# Mutations in a helical minibinder against a hotdog fold thioesterase

The binding site on this hotdog fold thioesterase from a Chloroflexota bacterium is a stretch of β-strands and adjoining loops in which nonpolar side chains lie among acidic and basic ones. A binder has to cover the greasy parts without stranding the charged groups, which are costly to pull out of water. Every structure and outcome here is computed, with nothing measured in a laboratory.

Target: MYRARGWETVGRVRAEVRSQKSVVRRKRVAKTIREFLLQDKFAESLGIELLDLREGYARCAMVVRDDMLNAHRIAHGAAIFTLADFAFAAACNAYGQTALALEVKINFLDAVKPGTRLIAEATEEALSNRIGLYHLTVRDANGALVAAAQATAYRKSEWFVKREA

Starting design: GLSPADEARRERAQRNRAAVKSSPEALASVKRWLAAQGVTSLSEEDIQDVAVLVMILAANHYGLEEPDLAKMEEFMQTEEMKAALRRFLQ

Modelled complex:
Amino acid sequence: MYRARGWETVGRVRAEVRSQKSVVRRKRVAKTIREFLLQDKFAESLGIELLDLREGYARCAMVVRDDMLNAHRIAHGAAIFTLADFAFAAACNAYGQTALALEVKINFLDAVKPGTRLIAEATEEALSNRIGLYHLTVRDANGALVAAAQATAYRKSEWFVKREA
Amino acid sequence: GLSPADEARRERAQRNRAAVKSSPEALASVKRWLAAQGVTSLSEEDIQDVAVLVMILAANHYGLEEPDLAKMEEFMQTEEMKAALRRFLQ
């Protein structure tokens, strides 16, 4: 009688149940984090959309409005920056641990006309207990690079979601 | 997932971070600077994270692609780096 097979079957069932419970919990936490991030009224006022969010990554969109133009009648650097900064904040806070911007160095690489839809991406390059490093890009619908940045977040010991160990 | 360019940037960032965290000279310099700021109770892991923070901010300030201890030491004397330390300690 092969008791090892019976034990493996029981172990497989327990692993499957833990996997299902883990999936439901991750979806609940992800929904809570997304809801927290969407409380940003400044980003909301610019019409910034959160398209994709996962730990260390975010993708956001914004359409350049006429009230976002500088004196030369192209997209204000502040609007482009705010879109990139929101993607950065989303990516680094997607763990549920409080992370705040410490430094952003941005290059503005192309002029943008009103009506243009911009896509920002934030991608984590390194993460430790206290520091996160991110690369930010802003592109138009054709994929042309409008801005690029390096961003550093510092991570606090506090969490804005309940962590279940 | 990641593009080749994104993968290369990630690898460089991780390599530079690892180099600073394992550098006796960089860690000794950061420890001396922390002591000068009155900070003597950080764990070794936190000291390593401070060293990484100094490396990143100095590299961005001076336009560097790789760690440079002399530039890190120079940047540690600035008000910007001292303010960044105060935020890190919160």

The 90-residue binder meets the target through helices 1, 3 and 5. Each mutant is made from, and compared with, the best design so far, called the baseline. All target residues discussed are numbered above 100, so lower numbers belong to the binder.

## 1. R9Y

R9Y is predicted to be harmful. In helix 1, R9 forms a salt bridge with target E125 and a hydrogen bond with H135, whereas the tyrosine mutant cannot be placed reliably on the target. Tyrosine has no positive charge to offer E125, a plausible reason for the loss.

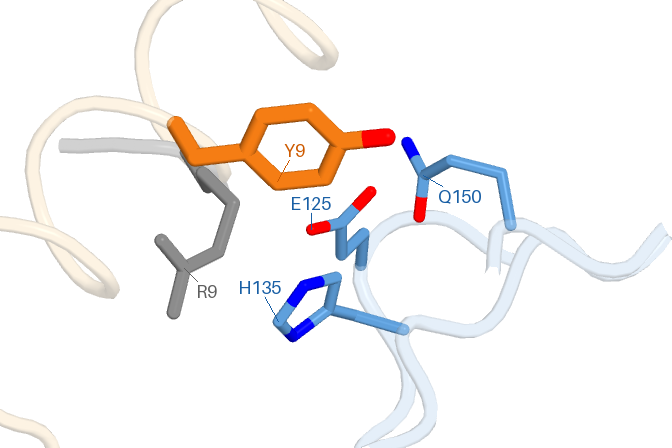
R9Y laid onto the earlier design's pose near E125, H135 and Q150, with the old side chain gray, the new one orange and target residues blue. The close-ups each come from a single predicted structure, whose polar contacts are dashed; the discussion ignores those that don't recur across predictions.

## 2. E80Q

The E80Q mutant is a better predicted binder and becomes the baseline. E80, in helix 5, has no lasting contact with the target, and Q80 only grazes E103. Elsewhere, binder N60 gains a hydrogen bond to Q150. Removing a negative charge near E103 may ease repulsion, but the evidence from contacts is thin.

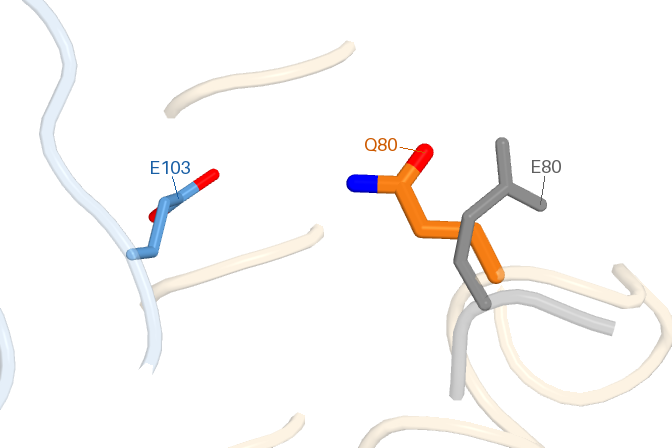
E80Q with target E103.

## 3. R17L

With R17L the design is predicted to bind far better, and this mutation is carried forward. The helix 1 arginine only skims target A126, L127 and S128, while leucine settles against A126. Binder Q14 also reaches A126, K21 hydrogen-bonds to S128 and D49 meets N129, although L57 leaves L102. A nonpolar side chain probably suits this patch better than a charge with no partner.

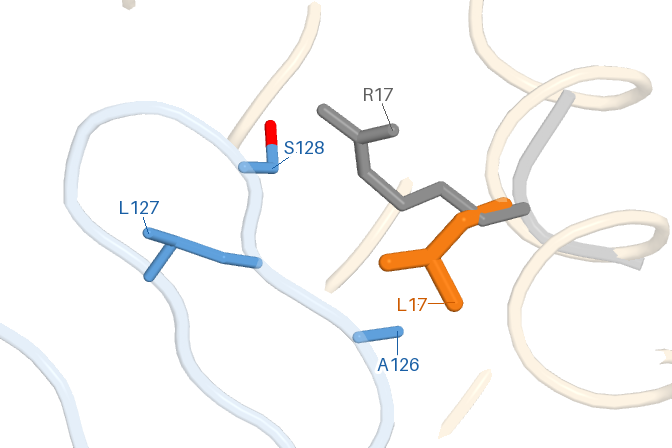
R17L with target A126, L127 and S128.

## 4. L57T

L57T gives a poorer predicted binder. The helix 3 leucine rests against target E103, which the shorter threonine scarcely reaches, and the hydrogen bond from N60 to Q150 disappears. Lost surface contact may be the cause, along with the weaker helix-forming tendency of a β-branched residue.

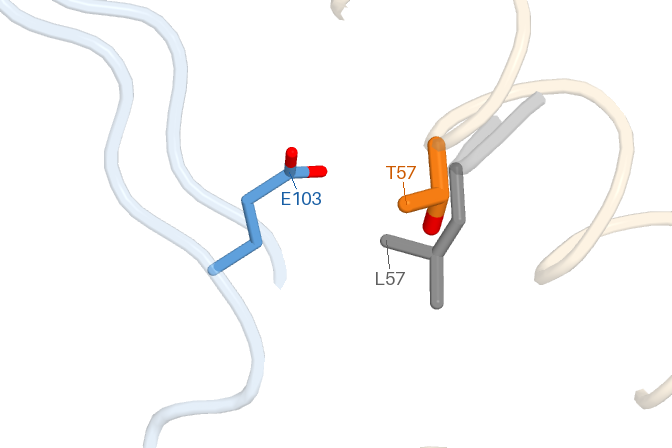
L57T with target E103.

## 5. L17W and F88Y

Together, L17W and F88Y leave predicted binding about the same, so neither is kept. Tryptophan extends the reach of position 17 from target A126 to L127, S128 and I131. In helix 5, Y88 keeps the phenylalanine's backbone hydrogen bond to R130 and its contacts with R130, I131 and Y154. However, Q14 leaves A126, K21 loses its bond to S128 and the D46 salt bridge to R130 breaks, which may offset the wider coverage.

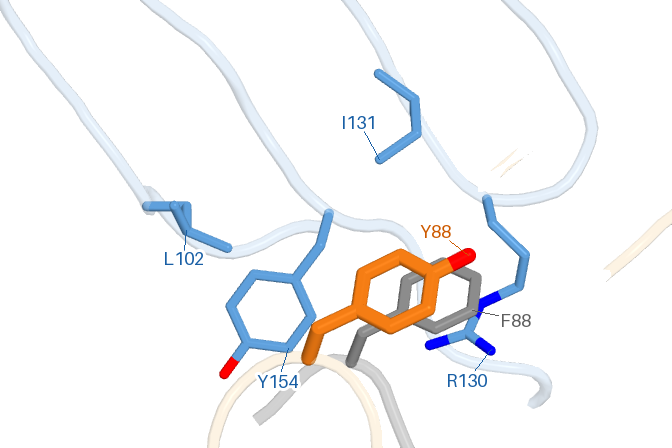
F88Y with target L102, R130, I131 and Y154.

## 6. E45D

E45D is predicted to be harmless, and the baseline stands. Both acids lie against target N129 from helix 3, and the aspartate mutant adds a hydrogen bond through its backbone. Side-chain length seems to matter little beside this loop.

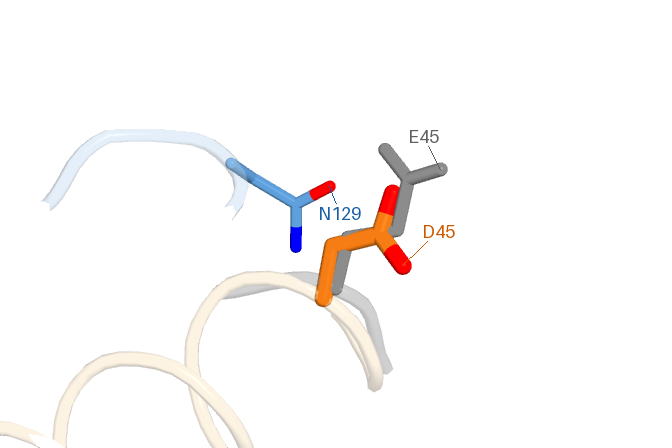
E45D with target N129.

## 7. R9E and L53M

The mutant combining R9E and L53M is predicted to bind worse. E9 hydrogen-bonds to target Q150, but it gives up the arginine's bonds to E125 and H135 and puts a negative charge close to E125. M53, in helix 3, touches L102 and I131 just as leucine does. Contacts from D49 to I131, I56 to L133 and R87 to L102 are also lost. The charge reversal is the likelier cause, given R9Y, though the two mutations are not separated.

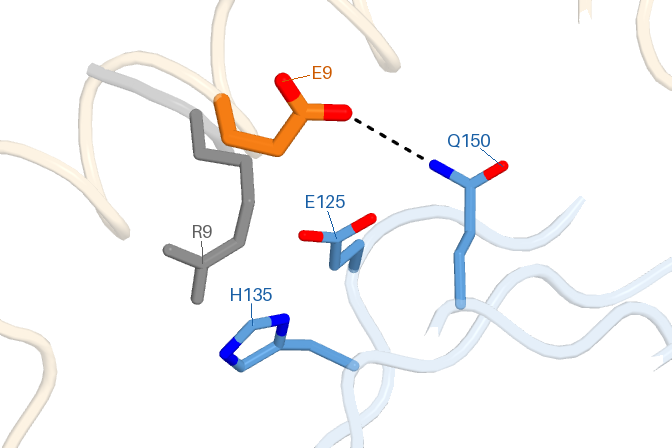
R9E with target E125, H135 and Q150.

## 8. Q80E

Restoring glutamate with Q80E makes no appreciable difference to predicted binding, and Q80 stays. The faint contact with target E103 vanishes, while binder V52 gains one with S128. The contacts do not explain why reversing an earlier gain costs so little. With L17 present, any repulsion at position 80 appears minor.

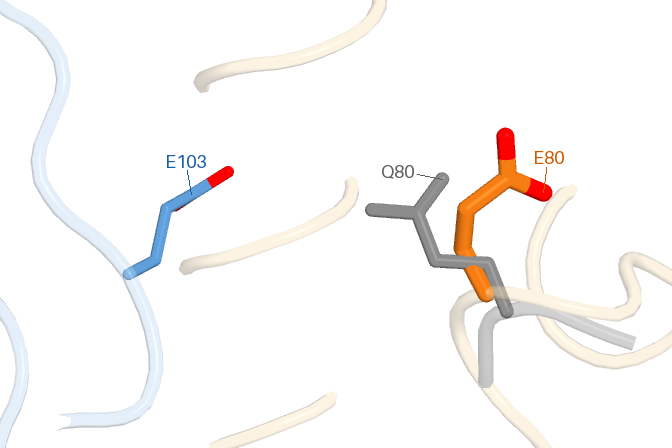
Q80E with target E103.

## 9. V52F

V52F yields neither a better nor a poorer predicted binder and is set aside. The helix 3 valine touches target I131, and phenylalanine covers S128 as well. In helix 1, A13 gains contact with E125, but Q14 and L17 leave A126 and K21 loses its bond to S128. The ring may simply trade contacts with that helix.

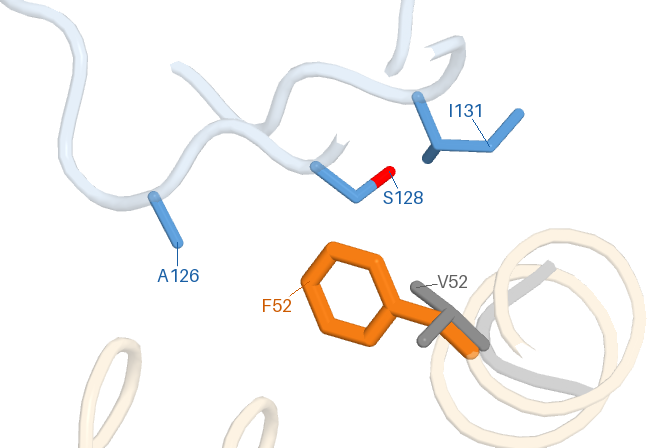
V52F with target A126, S128 and I131.

## 10. G1D and Q14R

G1D and Q14R are predicted to be harmless as a pair, and the baseline is unchanged. Neither glycine nor aspartate at the binder's N-terminus engages the target. In helix 1, R14 does what glutamine does, hydrogen-bonding to the backbone of target E125 and lying against A126. Its added charge finds no salt bridge.

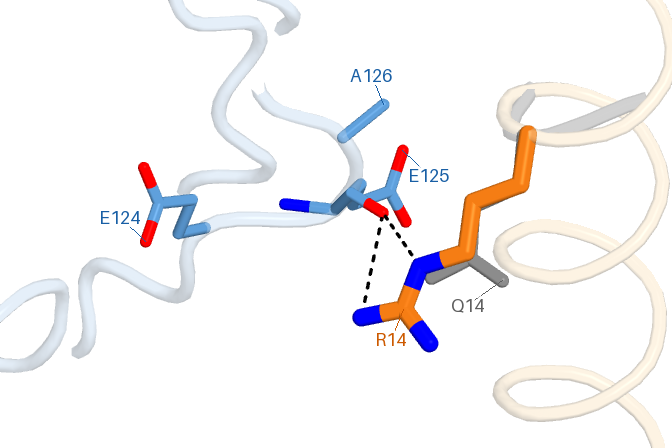
Q14R with target E124, E125 and A126.

## 11. L57K and F88W

Predicted binding is worse with L57K and F88W. K57 replaces the leucine's contact with a salt bridge to target E103. W88 keeps the backbone hydrogen bond to R130 and the contacts with R130 and Y154, but lets go of I131. Binder D49 gains a hydrogen bond to N129, while D46 loses its salt bridge to R130. Either mutation could be responsible, and the new ion pair may not repay the lost nonpolar contact.

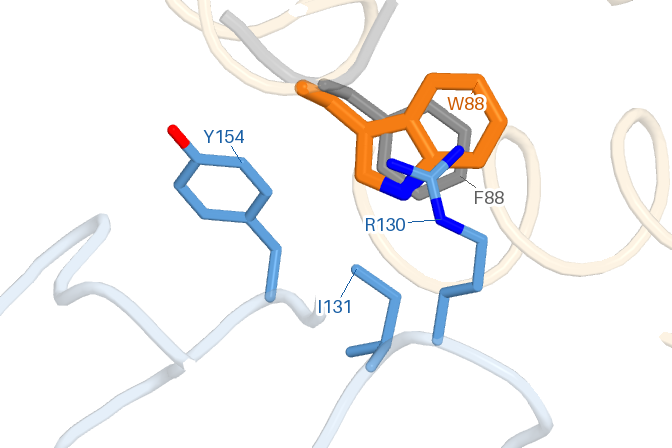
F88W with target R130, I131 and Y154.

## 12. E45Y

The E45Y mutant is predicted to bind about as well as the baseline and is not adopted. Like glutamate, tyrosine sits against target N129, and it adds a backbone hydrogen bond there. D49 also bonds to N129, while I56 leaves T152. Together with E45D, this suggests that position 45 needs neither a charge nor a particular size.

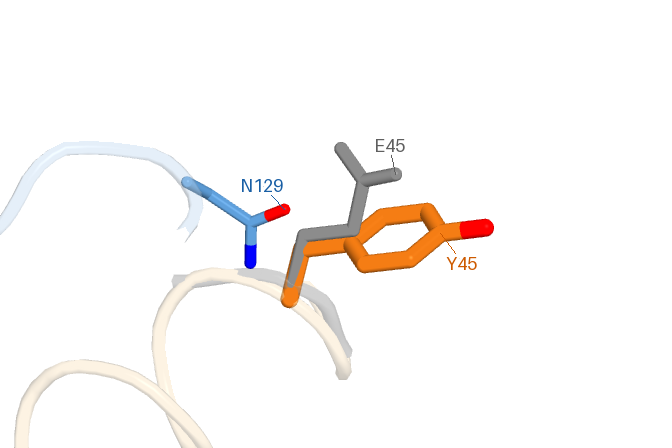
E45Y with target N129.

## 13. L17F and N60S

L17F with N60S makes a better predicted binder, and both enter the baseline. F17 spreads beyond target A126 to L127, S128 and L133. In helix 3, S60 keeps a hydrogen bond to E103, drops the asparagine's bond to Q150 and gains one from its backbone to K105. R10 adds a backbone hydrogen bond to E125, while D46 loses its salt bridge to R130 and D49 leaves I131. Broader nonpolar coverage and a closer approach by the small serine are both plausible, and neither mutation can be credited alone.

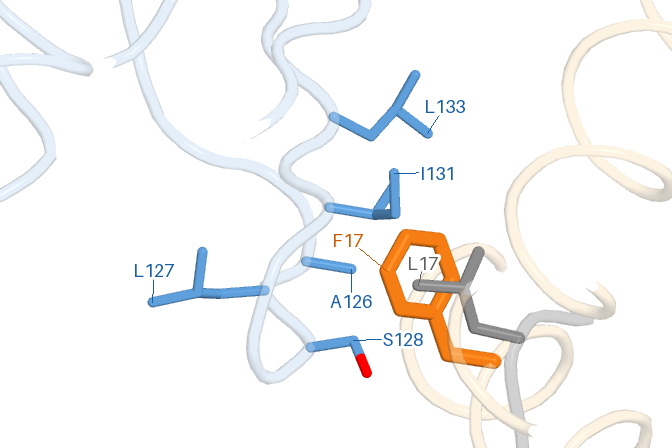
L17F with target A126, L127, S128, I131 and L133.

## 14. R10K

R10K has no clear effect on predicted binding, so arginine remains. Lysine still lies against target E125 from helix 1, though the backbone hydrogen bond is lost, and D49 regains I131. The swap preserves the charge and a long aliphatic stem, which may be enough here.

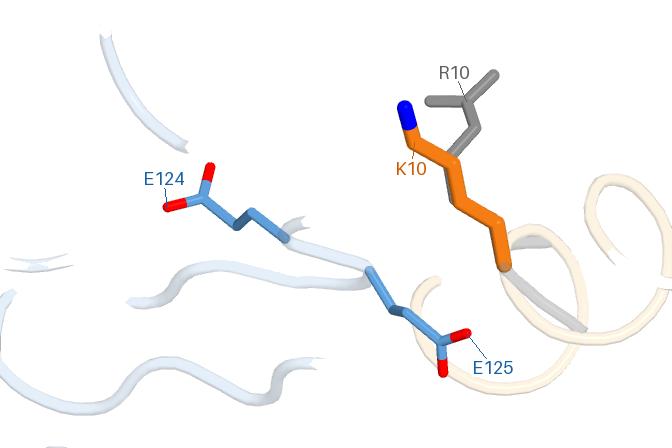
R10K with target E124 and E125.

## 15. F88Y

On its own, F88Y is predicted to be harmless but is not retained. Tyrosine preserves the backbone hydrogen bond to target R130 and the contacts with R130 and I131, and adds a side-chain bond to R130. D46 recovers its salt bridge, D49 bonds to N129 and touches I131, and R9 loses some contact with E125. The extra polar bonds may do little more than replace bonds to water.

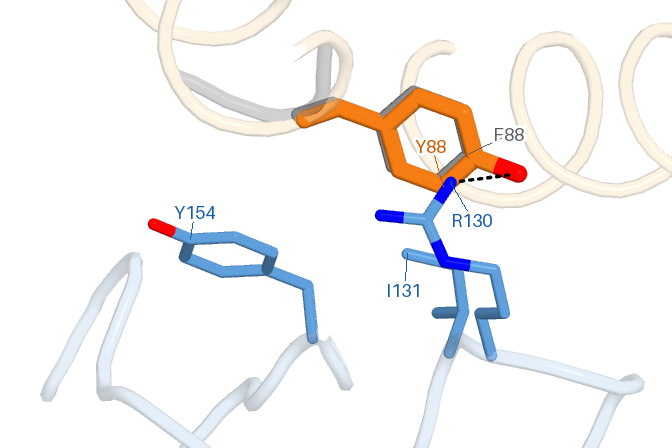
F88Y with target R130, I131 and Y154.

## The final design and what the target favors

The best design is mutant 13, which differs from the start by R17F, N60S and E80Q. It is predicted to bind far better than the starting design, and its interface is modelled with confidence.

Final design: GLSPADEARRERAQRNFAAVKSSPEALASVKRWLAAQGVTSLSEEDIQDVAVLVMILAASHYGLEEPDLAKMEEFMQTEQMKAALRRFLQ

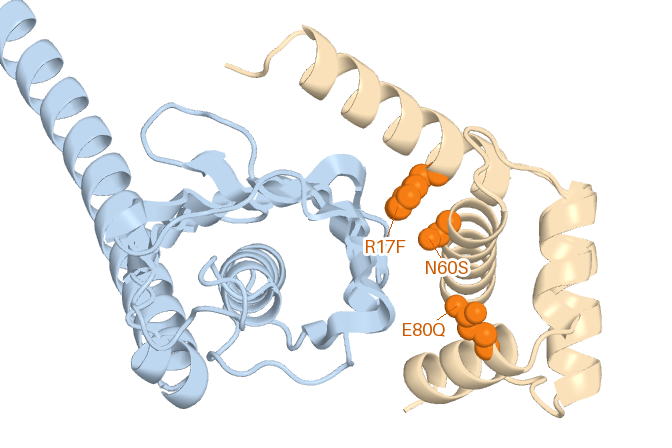
The final complex, with the target pale blue, the binder pale orange and side chains that differ from the start as orange spheres.

In helix 1, the predictions favor arginine at position 9, facing target E125 and H135, and a nonpolar side chain at 17. Leucine over A126 gives the largest predicted gain, and phenylalanine there reaches L133.

In helix 3, V52, L53 and I56 cover target L102, I131, L133 and T152, while D49 hydrogen-bonds to the loop from S128 to R130. Beside E103, leucine is favored at 57, and serine at 60 does well in the company of F17. In helix 5, R87 lies against L102 and Y154, and position 88 accepts phenylalanine or tyrosine against R130 and I131. Position 45 is tolerant, and the case for glutamine at 80 is modest.

The predictions argue against tyrosine at 9, arginine at 17 and threonine at 57. They also disfavor R9E with L53M and L57K with F88W, each tested only as a pair. Extra bulk or an added polar bond is not enough to improve predicted binding, particularly when existing contacts are lost in exchange.